User: Which surface of this phosphate transport regulator does the nanobody cover?

Target sequence: MAKFSIIPKEEKFFDLIEVSAANMVKAAEALKDLVENWGEIHEKVLKIVELEHAGDSVTHQIIAMLHRSFVTPFDREDIALLAHSMDDVVDFIHSAADYMLLYKVGQPGGRVRELAGIILEATKEVAAAAPKLRQKAGLKQLLEHCIEINRLENLADQAYRSALVELFEEYDMVDIIKWREIYDSMESATDRCEDVANVFEGVALKNA

Starting nanobody: EVQLVESGGGLVQAGGSLRLSCVASGIILSLHDIAWYRQPPGNERDWVATIHRDLKGYADSVKGRFTVSRDNAKNTLYLQMNSLEPEDTATYYCWDKGTDIWGQGTLVTVSS

A model of the two together, with the target as the first chain:
Amino acid sequence: MAKFSIIPKEEKFFDLIEVSAANMVKAAEALKDLVENWGEIHEKVLKIVELEHAGDSVTHQIIAMLHRSFVTPFDREDIALLAHSMDDVVDFIHSAADYMLLYKVGQPGGRVRELAGIILEATKEVAAAAPKLRQKAGLKQLLEHCIEINRLENLADQAYRSALVELFEEYDMVDIIKWREIYDSMESATDRCEDVANVFEGVALKNA
Amino acid sequence: EVQLVESGGGLVQAGGSLRLSCVASGIILSLHDIAWYRQPPGNERDWVATIHRDLKGYADSVKGRFTVSRDNAKNTLYLQMNSLEPEDTATYYCWDKGTDIWGQGTLVTVSS
Repeated sequence: MAKFSIIPKEEKFFDLIEVSAANMVKAAEALKDLVENWGEIHEKVLKIVELEHAGDSVTHQIIAMLHRSFVTPFDREDIALLAHSMDDVVDFIHSAADYMLLYKVGQPGGRVRELAGIILEATKEVAAAAPKLRQKAGLKQLLEHCIEINRLENLADQAYRSALVELFEEYDMVDIIKWREIYDSMESATDRCEDVANVFEGVALKNA
Repeated sequence: EVQLVESGGGLVQAGGSLRLSCVASGIILSLHDIAWYRQPPGNERDWVATIHRDLKGYADSVKGRFTVSRDNAKNTLYLQMNSLEPEDTATYYCWDKGTDIWGQGTLVTVSS
């Protein structure tokens, strides 16, 4: 049982950031499951919708607590940017899944599954990094996570560009339009993971 | 200008039911991702339910008891709350994700 009156406000900021990061991993897992185990699409997209709103709720709690707190564990602007950037990752995961349902696309191909896998690994790296924020000894490890997140974003960018080339060469016009929207959303999710890494880097450097 | 106006709150006995309304202006609700939130006294706002096109999502604490719906002709979002418990006592807000606009809230008090 959580004891709200006993937990210092500084600890609660870190706790909420870690909850948001964990939720992001769940959203990425749900996306990967959707594209790899194609079926029950309505139900799987609904799960992602629920995770997106659970994430929105945590983000609102962080921002509300930020406005009420006289003292924060690190720069207010960095806390807000971190919260919003993590929320954006889940928003783009949701957008990708939503377009798949809306456009009634067929079986996702290998590039879709590849990108979903990279998104999941990037979100896992963010979630592994988040606990390092509260630890002075952990700030160096935080930078190591940032390097890996940047590497994963580069892999996603390469997979995305290859997918676009294949899309224009191998698909008809309707499928190109549909899948370009989906690929754009998936690549955007990894871009937002890089944004999170940039915030982590800034926090580590400011507090080293 | 986007406005969301909640209504329908009040005092209700435990086990009872209440229907909240959220009337929107400046947006077409059927094109938006709209959610109900609640803020219990002394606590943070928590997500309750959402409607996005045909998809209706619920927080675990209200699944099976609360139902979200929309009347497109009236541009109105509803929250049907059944089997109310004292823990459901809160100010209820609707929120539009796309515009980040909140209503002013409607108070629901559930007495034992």

Expert: It covers a helical face, running from the target's His42 to Arg68 and taking in Asp91, Asp98 and Leu101. Acidic side chains surround the target's His53 and His60, and the nanobody meets them with both CDR loops and framework. Numbering is sequential along each chain, with no antibody scheme applied. All structures and binding outcomes here are computed predictions, not measurements.

User: What does Tyr58Asp do to the starting design?

Expert: It is expected to reduce affinity sharply. The binder's Tyr58, in CDR2, has a backbone hydrogen bond with the target's Glu50, and the mutant has no reliable predicted pose. Aspartate has the same backbone, so the likelier problem is its negative charge near that glutamate.

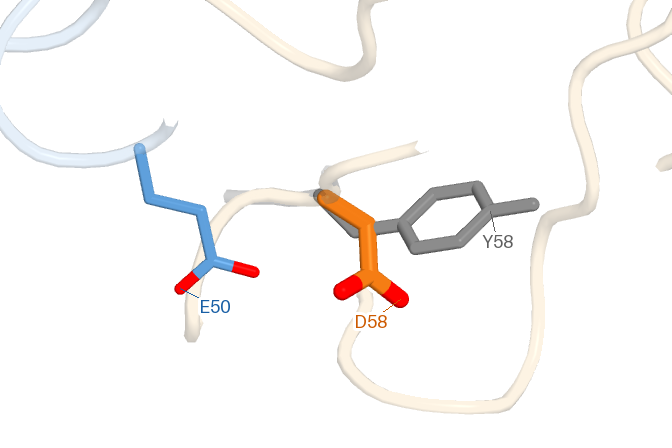
Tyr58Asp beside the target's Glu50, with the old side chain gray, the new one orange and target residues blue. The close-ups each come from a single predicted structure, whose polar contacts are dashed; only those that persist from model to model count as bonds in the text.

User: What about Trp95His+Lys97Leu?

Expert: This mutant scores far below the starting design. In the binder's CDR3, Trp95 rests against the target's His60, while Lys97 forms salt bridges with the target's Glu52, Asp56 and Asp91. The model cannot place the mutant with confidence. Either the smaller ring or the lost positive charge could be responsible.

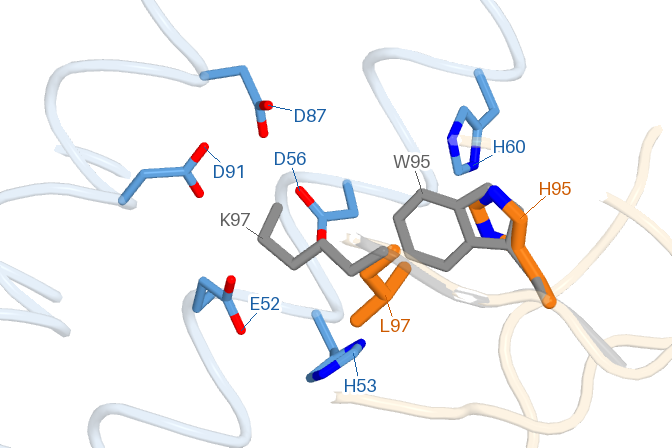
Trp95His+Lys97Leu laid onto the earlier pose, near the target's Glu52, Asp56, His60 and Asp91.

User: How does Asp33Phe+Thr50Asp fare?

Expert: By the model, it is much less likely to bind. The binder's Asp33 in CDR1 and Thr50 in CDR2 both hydrogen-bond to the target's His53, and no dependable pose emerges once they change. Phenylalanine cannot make that bond, and the new aspartate brings charge to an acidic face, but their effects cannot be separated.

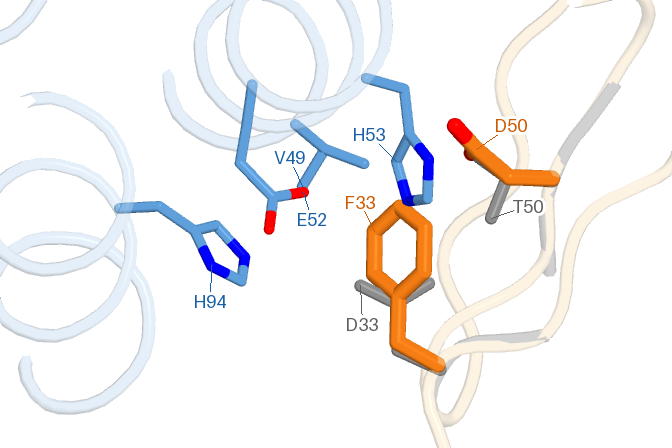
Asp33Phe+Thr50Asp overlaid on the earlier pose, with the target's Val49, Glu52 and His53.

User: And His52Asn+Leu55Glu?

Expert: The pair is expected to hurt badly. In the binder's CDR2, His52 only grazes the target's His94 and Asp98, whereas Leu55 nestles against the target's His42 and Leu101. The mutant's placement is uncertain. A charge on that largely nonpolar patch is a plausible cause, though the His52 substitution may contribute.

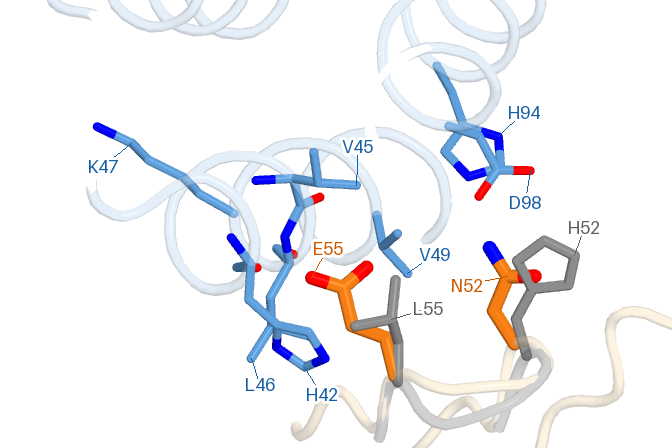
His52Asn+Leu55Glu laid onto the earlier pose, near the target's His42, Leu46, His94 and Asp98.

User: What happens with Ala35Val+Lys56Asp?

Expert: It scores below the starting design. The binder's position 35 in CDR1 skims the target's His53, and its position 56 in CDR2 skims the target's Leu46, both before and after. Elsewhere, framework Trp47 gains packing against the target's Ala54 and Ser57, and the binder's Asp33 leaves the like-charged target Glu52. However, Asp33 and Thr50 lose their hydrogen bonds to the target's His53, which may outweigh those gains.

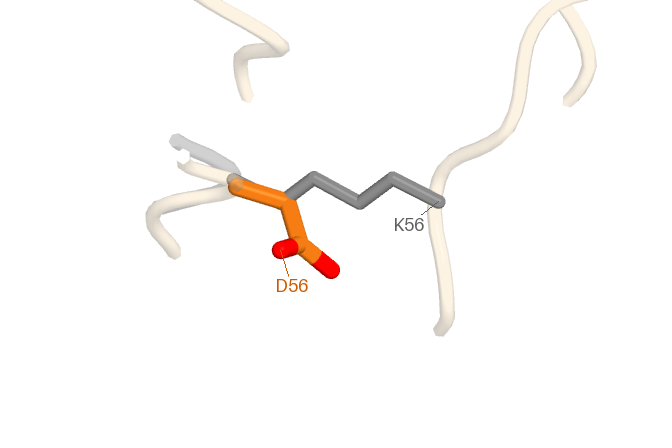
Lys56Asp, with no target residue close enough to be drawn.

User: What does Asp33Glu do?

Expert: Affinity is expected to fall steeply. The binder's Asp33 hydrogen-bonds to the target's His53 despite lying near the target's Glu52, and the glutamate version yields no trustworthy pose. The charge is unchanged, so reach probably matters: an extra methylene could spoil the bond or push the like charges closer.

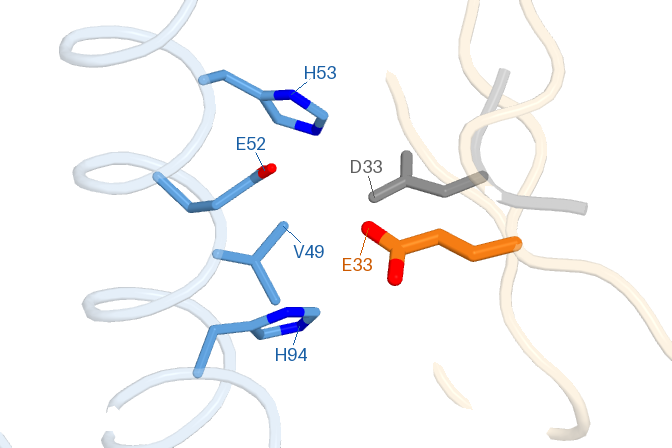
Asp33Glu with the target's Val49, Glu52, His53 and His94.

User: How about Ala35Val+Arg53Tyr?

Expert: It scores about level with the starting design, which remains the current lead. In CDR2, the binder's Arg53 has a salt bridge with the target's Asp98, which tyrosine replaces with a hydrogen bond and packing. The binder's Val35 now presses on the target's His53, and its His52 on the target's Val49. Those gains may be offset as the binder's Leu55 leaves the target's Leu101 and the Asp33 and Thr50 hydrogen bonds to His53 vanish. Both Val35 mutants lose these bonds, hinting that valine disturbs them.

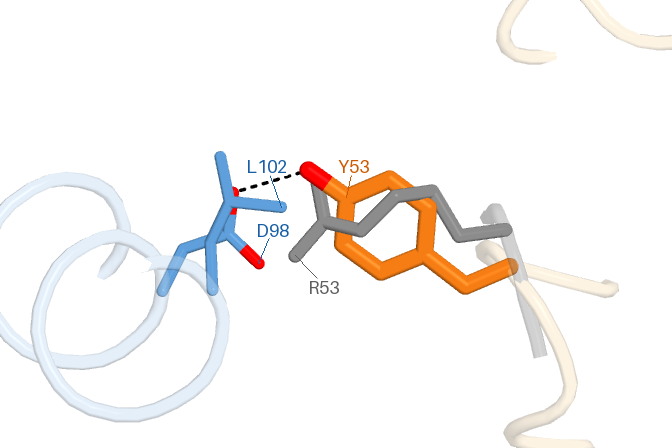
Arg53Tyr beside the target's Asp98 and Leu102.

User: And Arg53Gly+Lys97His?

Expert: The model finds this mutant far less likely to bind and gives it no settled pose. Glycine has no side chain to continue the binder's Arg53 salt bridge with the target's Asp98. Histidine, short and mostly neutral, seems a poor substitute for Lys97 among the target's Glu52, Asp56 and Asp91. Either loss could matter.

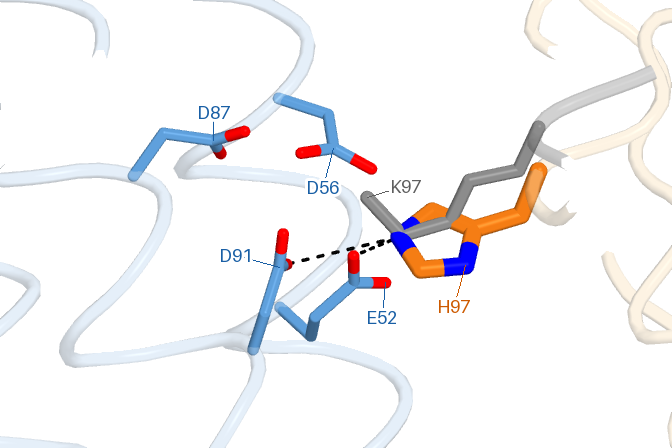
Lys97His among the target's Glu52, Asp56, Asp87 and Asp91.

User: What does Tyr58Arg do?

Expert: It is expected to enhance affinity, and it becomes the current lead. The binder's Arg58 keeps tyrosine's backbone hydrogen bond with the target's Glu50, and no new salt bridge appears, so direct contacts do not explain the gain. Longer-range attraction to the acidic surface would fit both this result and the poor showing of aspartate here.

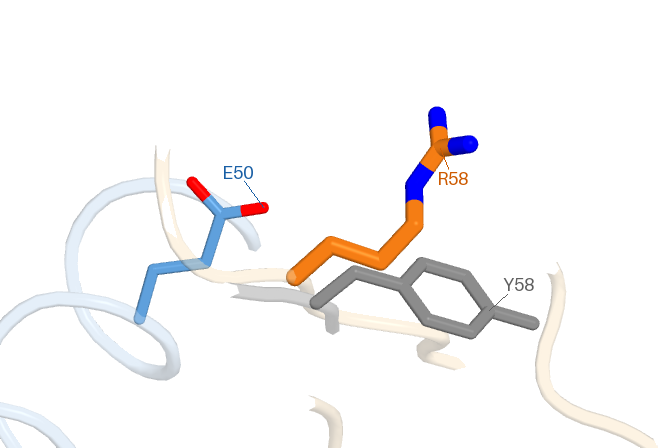
Tyr58Arg beside the target's Glu50.

User: With Arg58 in place, what about Lys56Ala?

Expert: This substitution is expected to help, and it joins Arg58 in the current lead. The binder's Lys56 brushes the target's Leu46 and Glu50, while alanine brushes only Leu46. So small a change in contacts leaves the reason unclear. Perhaps a small neutral residue suits this edge better than a charged one, although the earlier Asp56 mutant also carries Val35.

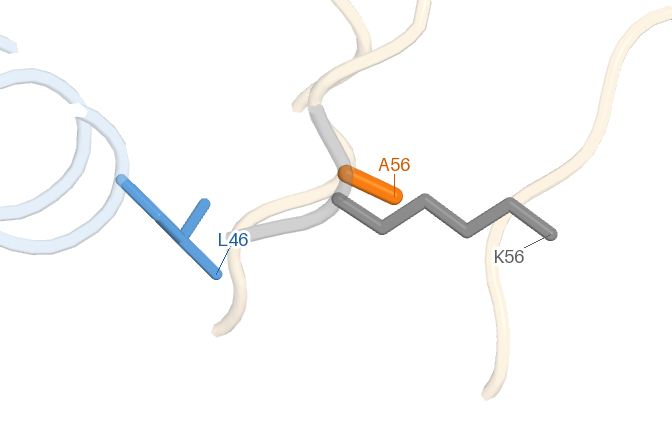
Lys56Ala near the target's Leu46.

User: How does Leu31Ser+Thr50Asn compare?

Expert: It scores above the current lead and takes its place, keeping Ala56 and Arg58. The binder's position 31, in CDR1, has no consistent target contact as leucine or serine. Its Asn50, like threonine, both hydrogen-bonds to and lies against the target's His53, while its Arg53 loses some packing with the target's Leu102. A neutral amide may suit the histidine, but the contacts do not account for the gain, and neither substitution can be credited alone.

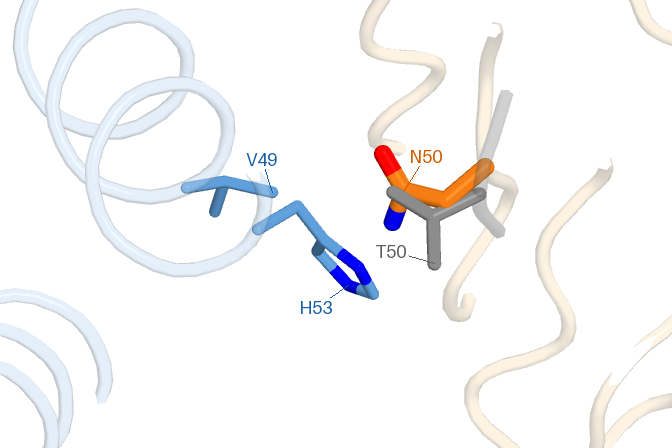
Thr50Asn with the target's Val49 and His53.

User: What about Leu55Ser+Lys97Tyr?

Expert: A large drop in affinity is expected. In the current lead, the binder's Leu55 sits against the target's His42, Leu46 and Leu101, and Lys97 pairs with the target's acidic cluster. The mutant cannot be placed reliably. Serine offers little nonpolar surface and tyrosine no positive charge, so both sites probably suffer.

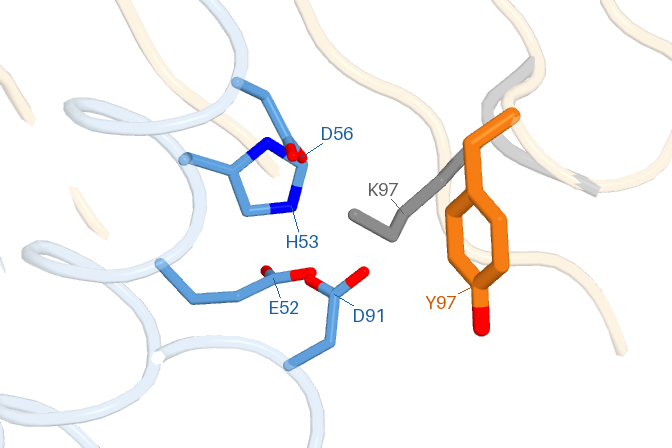
Leu55Ser+Lys97Tyr laid onto the earlier pose, showing Tyr97 near the target's Glu52, Asp56 and Asp91.

User: And Asp54Glu?

Expert: It is expected to leave affinity about unchanged, so the current lead keeps Asp54. This binder residue in CDR2 makes only glancing contact with the target's His42 in either form. A position at the rim presumably has room for a longer side chain of the same charge.

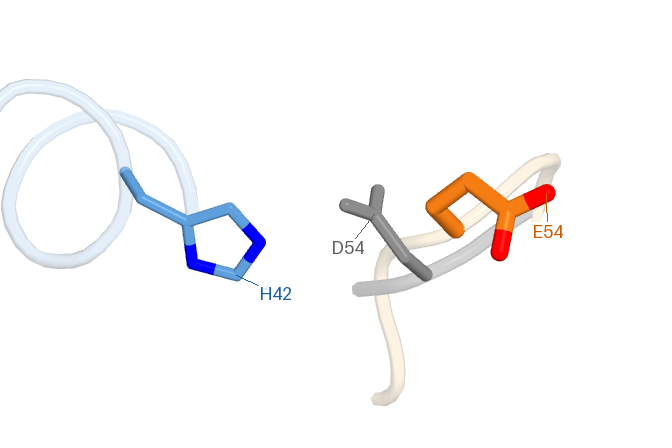
Asp54Glu near the target's His42.

User: How does Asp54Asn+Lys97Arg fare?

Expert: It scores far below the current lead. The binder's Asn54 loses the faint contact with the target's His42, while Arg97 keeps the salt bridges with the target's Glu52, Asp56 and Asp91 and adds packing against Glu52. These contacts do not explain such a fall. Arginine's bulkier tip may fit less well, or the CDR2 loop may depend on an acid at 54.

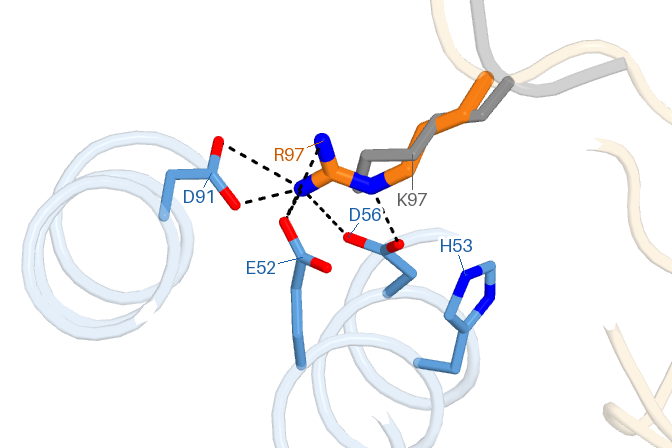
Lys97Arg among the target's Glu52, His53, Asp56 and Asp91.

User: What happens with Trp95Thr?

Expert: Binding becomes much less likely, by the model. In the current lead, the binder's Trp95 spreads its ring over the target's Asp56 and His60, and the threonine mutant has no convincing pose. This single substitution suggests that the broad ring itself matters, consistent with the earlier mutant carrying histidine here.

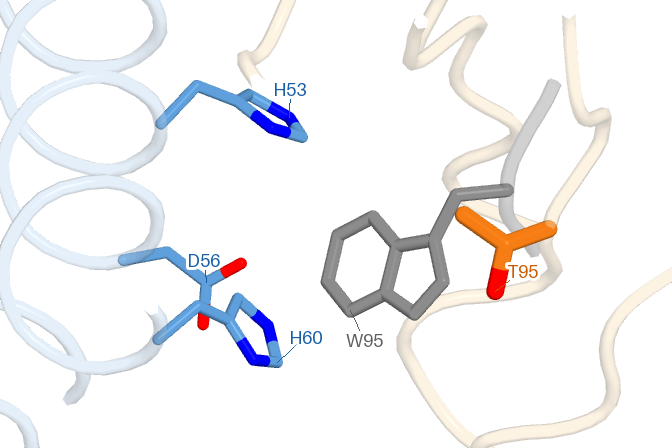
Trp95Thr with the target's His53, Asp56 and His60.

User: What about Asn50Tyr+Gly57Leu?

Expert: Together they are expected to hurt severely. The binder's Asn50 hydrogen-bonds to the target's His53, and Gly57, also in CDR2, lies just within reach of the target's Leu46 and Glu50. The model settles on no pose for the mutant. Both substitutions add bulk close to the helix, so crowding at either site is plausible.

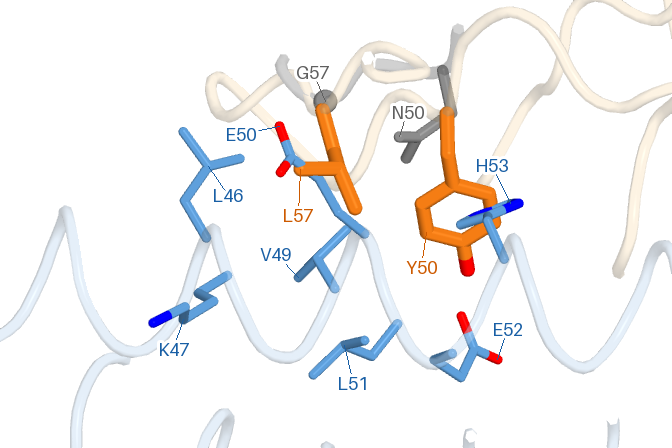
Asn50Tyr+Gly57Leu overlaid on the earlier pose, along the target's Leu46, Val49, Glu50 and His53.

User: And Gly57Val?

Expert: It scores far below the current lead. The binder's Gly57 makes only light contact with the target's Leu46 and Glu50, yet valine leaves the pose undetermined. There may be no room for a branched side chain, or the loop may need glycine's backbone freedom. Either reading also fits the Leu57 mutant.

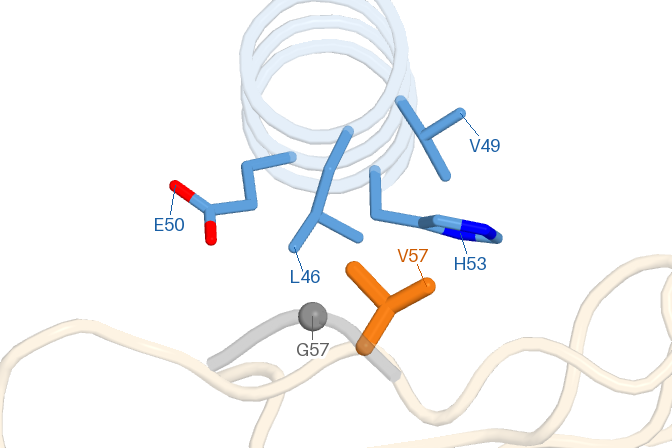
Gly57Val near the target's Leu46, Val49, Glu50 and His53.

User: What does Asp33Gln+Leu55Gln do?

Expert: It is expected to reduce affinity greatly, and no reliable pose is found. Glutamine at the binder's position 33 would remove the like charge near the target's Glu52, but may be too long to keep the bond to His53. At 55 it puts a polar amide where leucine meets the target's His42, Leu46 and Leu101. The blame cannot be divided between them.

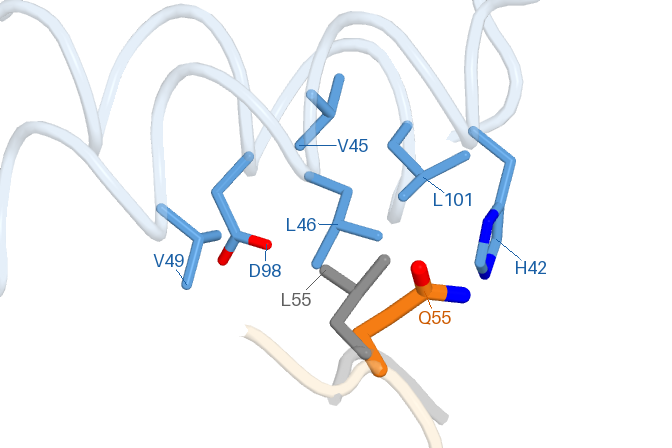
Asp33Gln+Leu55Gln laid onto the earlier pose, showing Gln55 near the target's His42, Leu46 and Leu101.

User: Which design comes out best overall?

Expert: The one carrying Leu31Ser+Thr50Asn+Lys56Ala+Tyr58Arg. It scores far above the starting design, and its interface is predicted with confidence.

Final nanobody: EVQLVESGGGLVQAGGSLRLSCVASGIILSSHDIAWYRQPPGNERDWVANIHRDLAGRADSVKGRFTVSRDNAKNTLYLQMNSLEPEDTATYYCWDKGTDIWGQGTLVTVSS

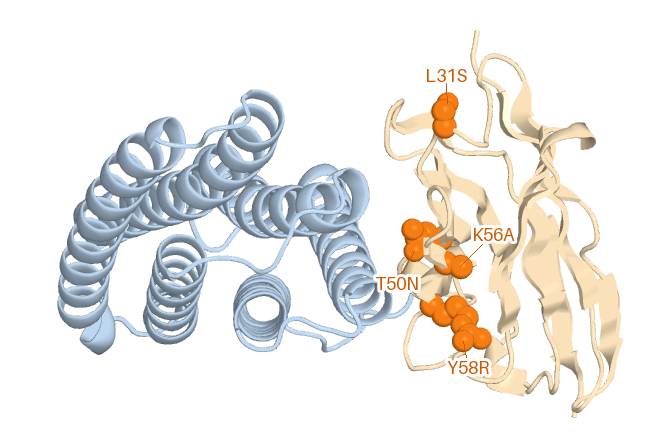
The whole final complex, with the target pale blue, the binder pale orange and the side chains that differ from the start as orange spheres.

User: So what does this target want from a binder?

Expert: The predictions favor positive charge facing its acids. The binder's Lys97 meets the target's Glu52, Asp56 and Asp91, its Arg53 meets Asp98, and its Arg58 and framework Lys63 lie by Glu50. Every mutant replacing Lys97 scores far lower, though each carries a second substitution.

Around the target's His53, they favor compact hydrogen-bonding side chains, the binder's Asp33 and Asn50. The target's His60 takes aromatic rings from the binder's Trp95, Tyr37 and Trp102, and the patch formed by the target's His42, Leu46 and Leu101 takes the binder's nonpolar Leu55. Framework Trp47 rests on the target's Glu50 and His53, and framework Glu44 pairs with the target's Arg68, though these framework positions are untested.

On the binder, the predictions favor keeping Ala56 and Gly57 small. The clearest things to avoid are an acid at 58, a longer acid at 33, a small residue at 95 and a branched one at 57. Paired substitutions also caution against polar residues at 55 and bulk at 50.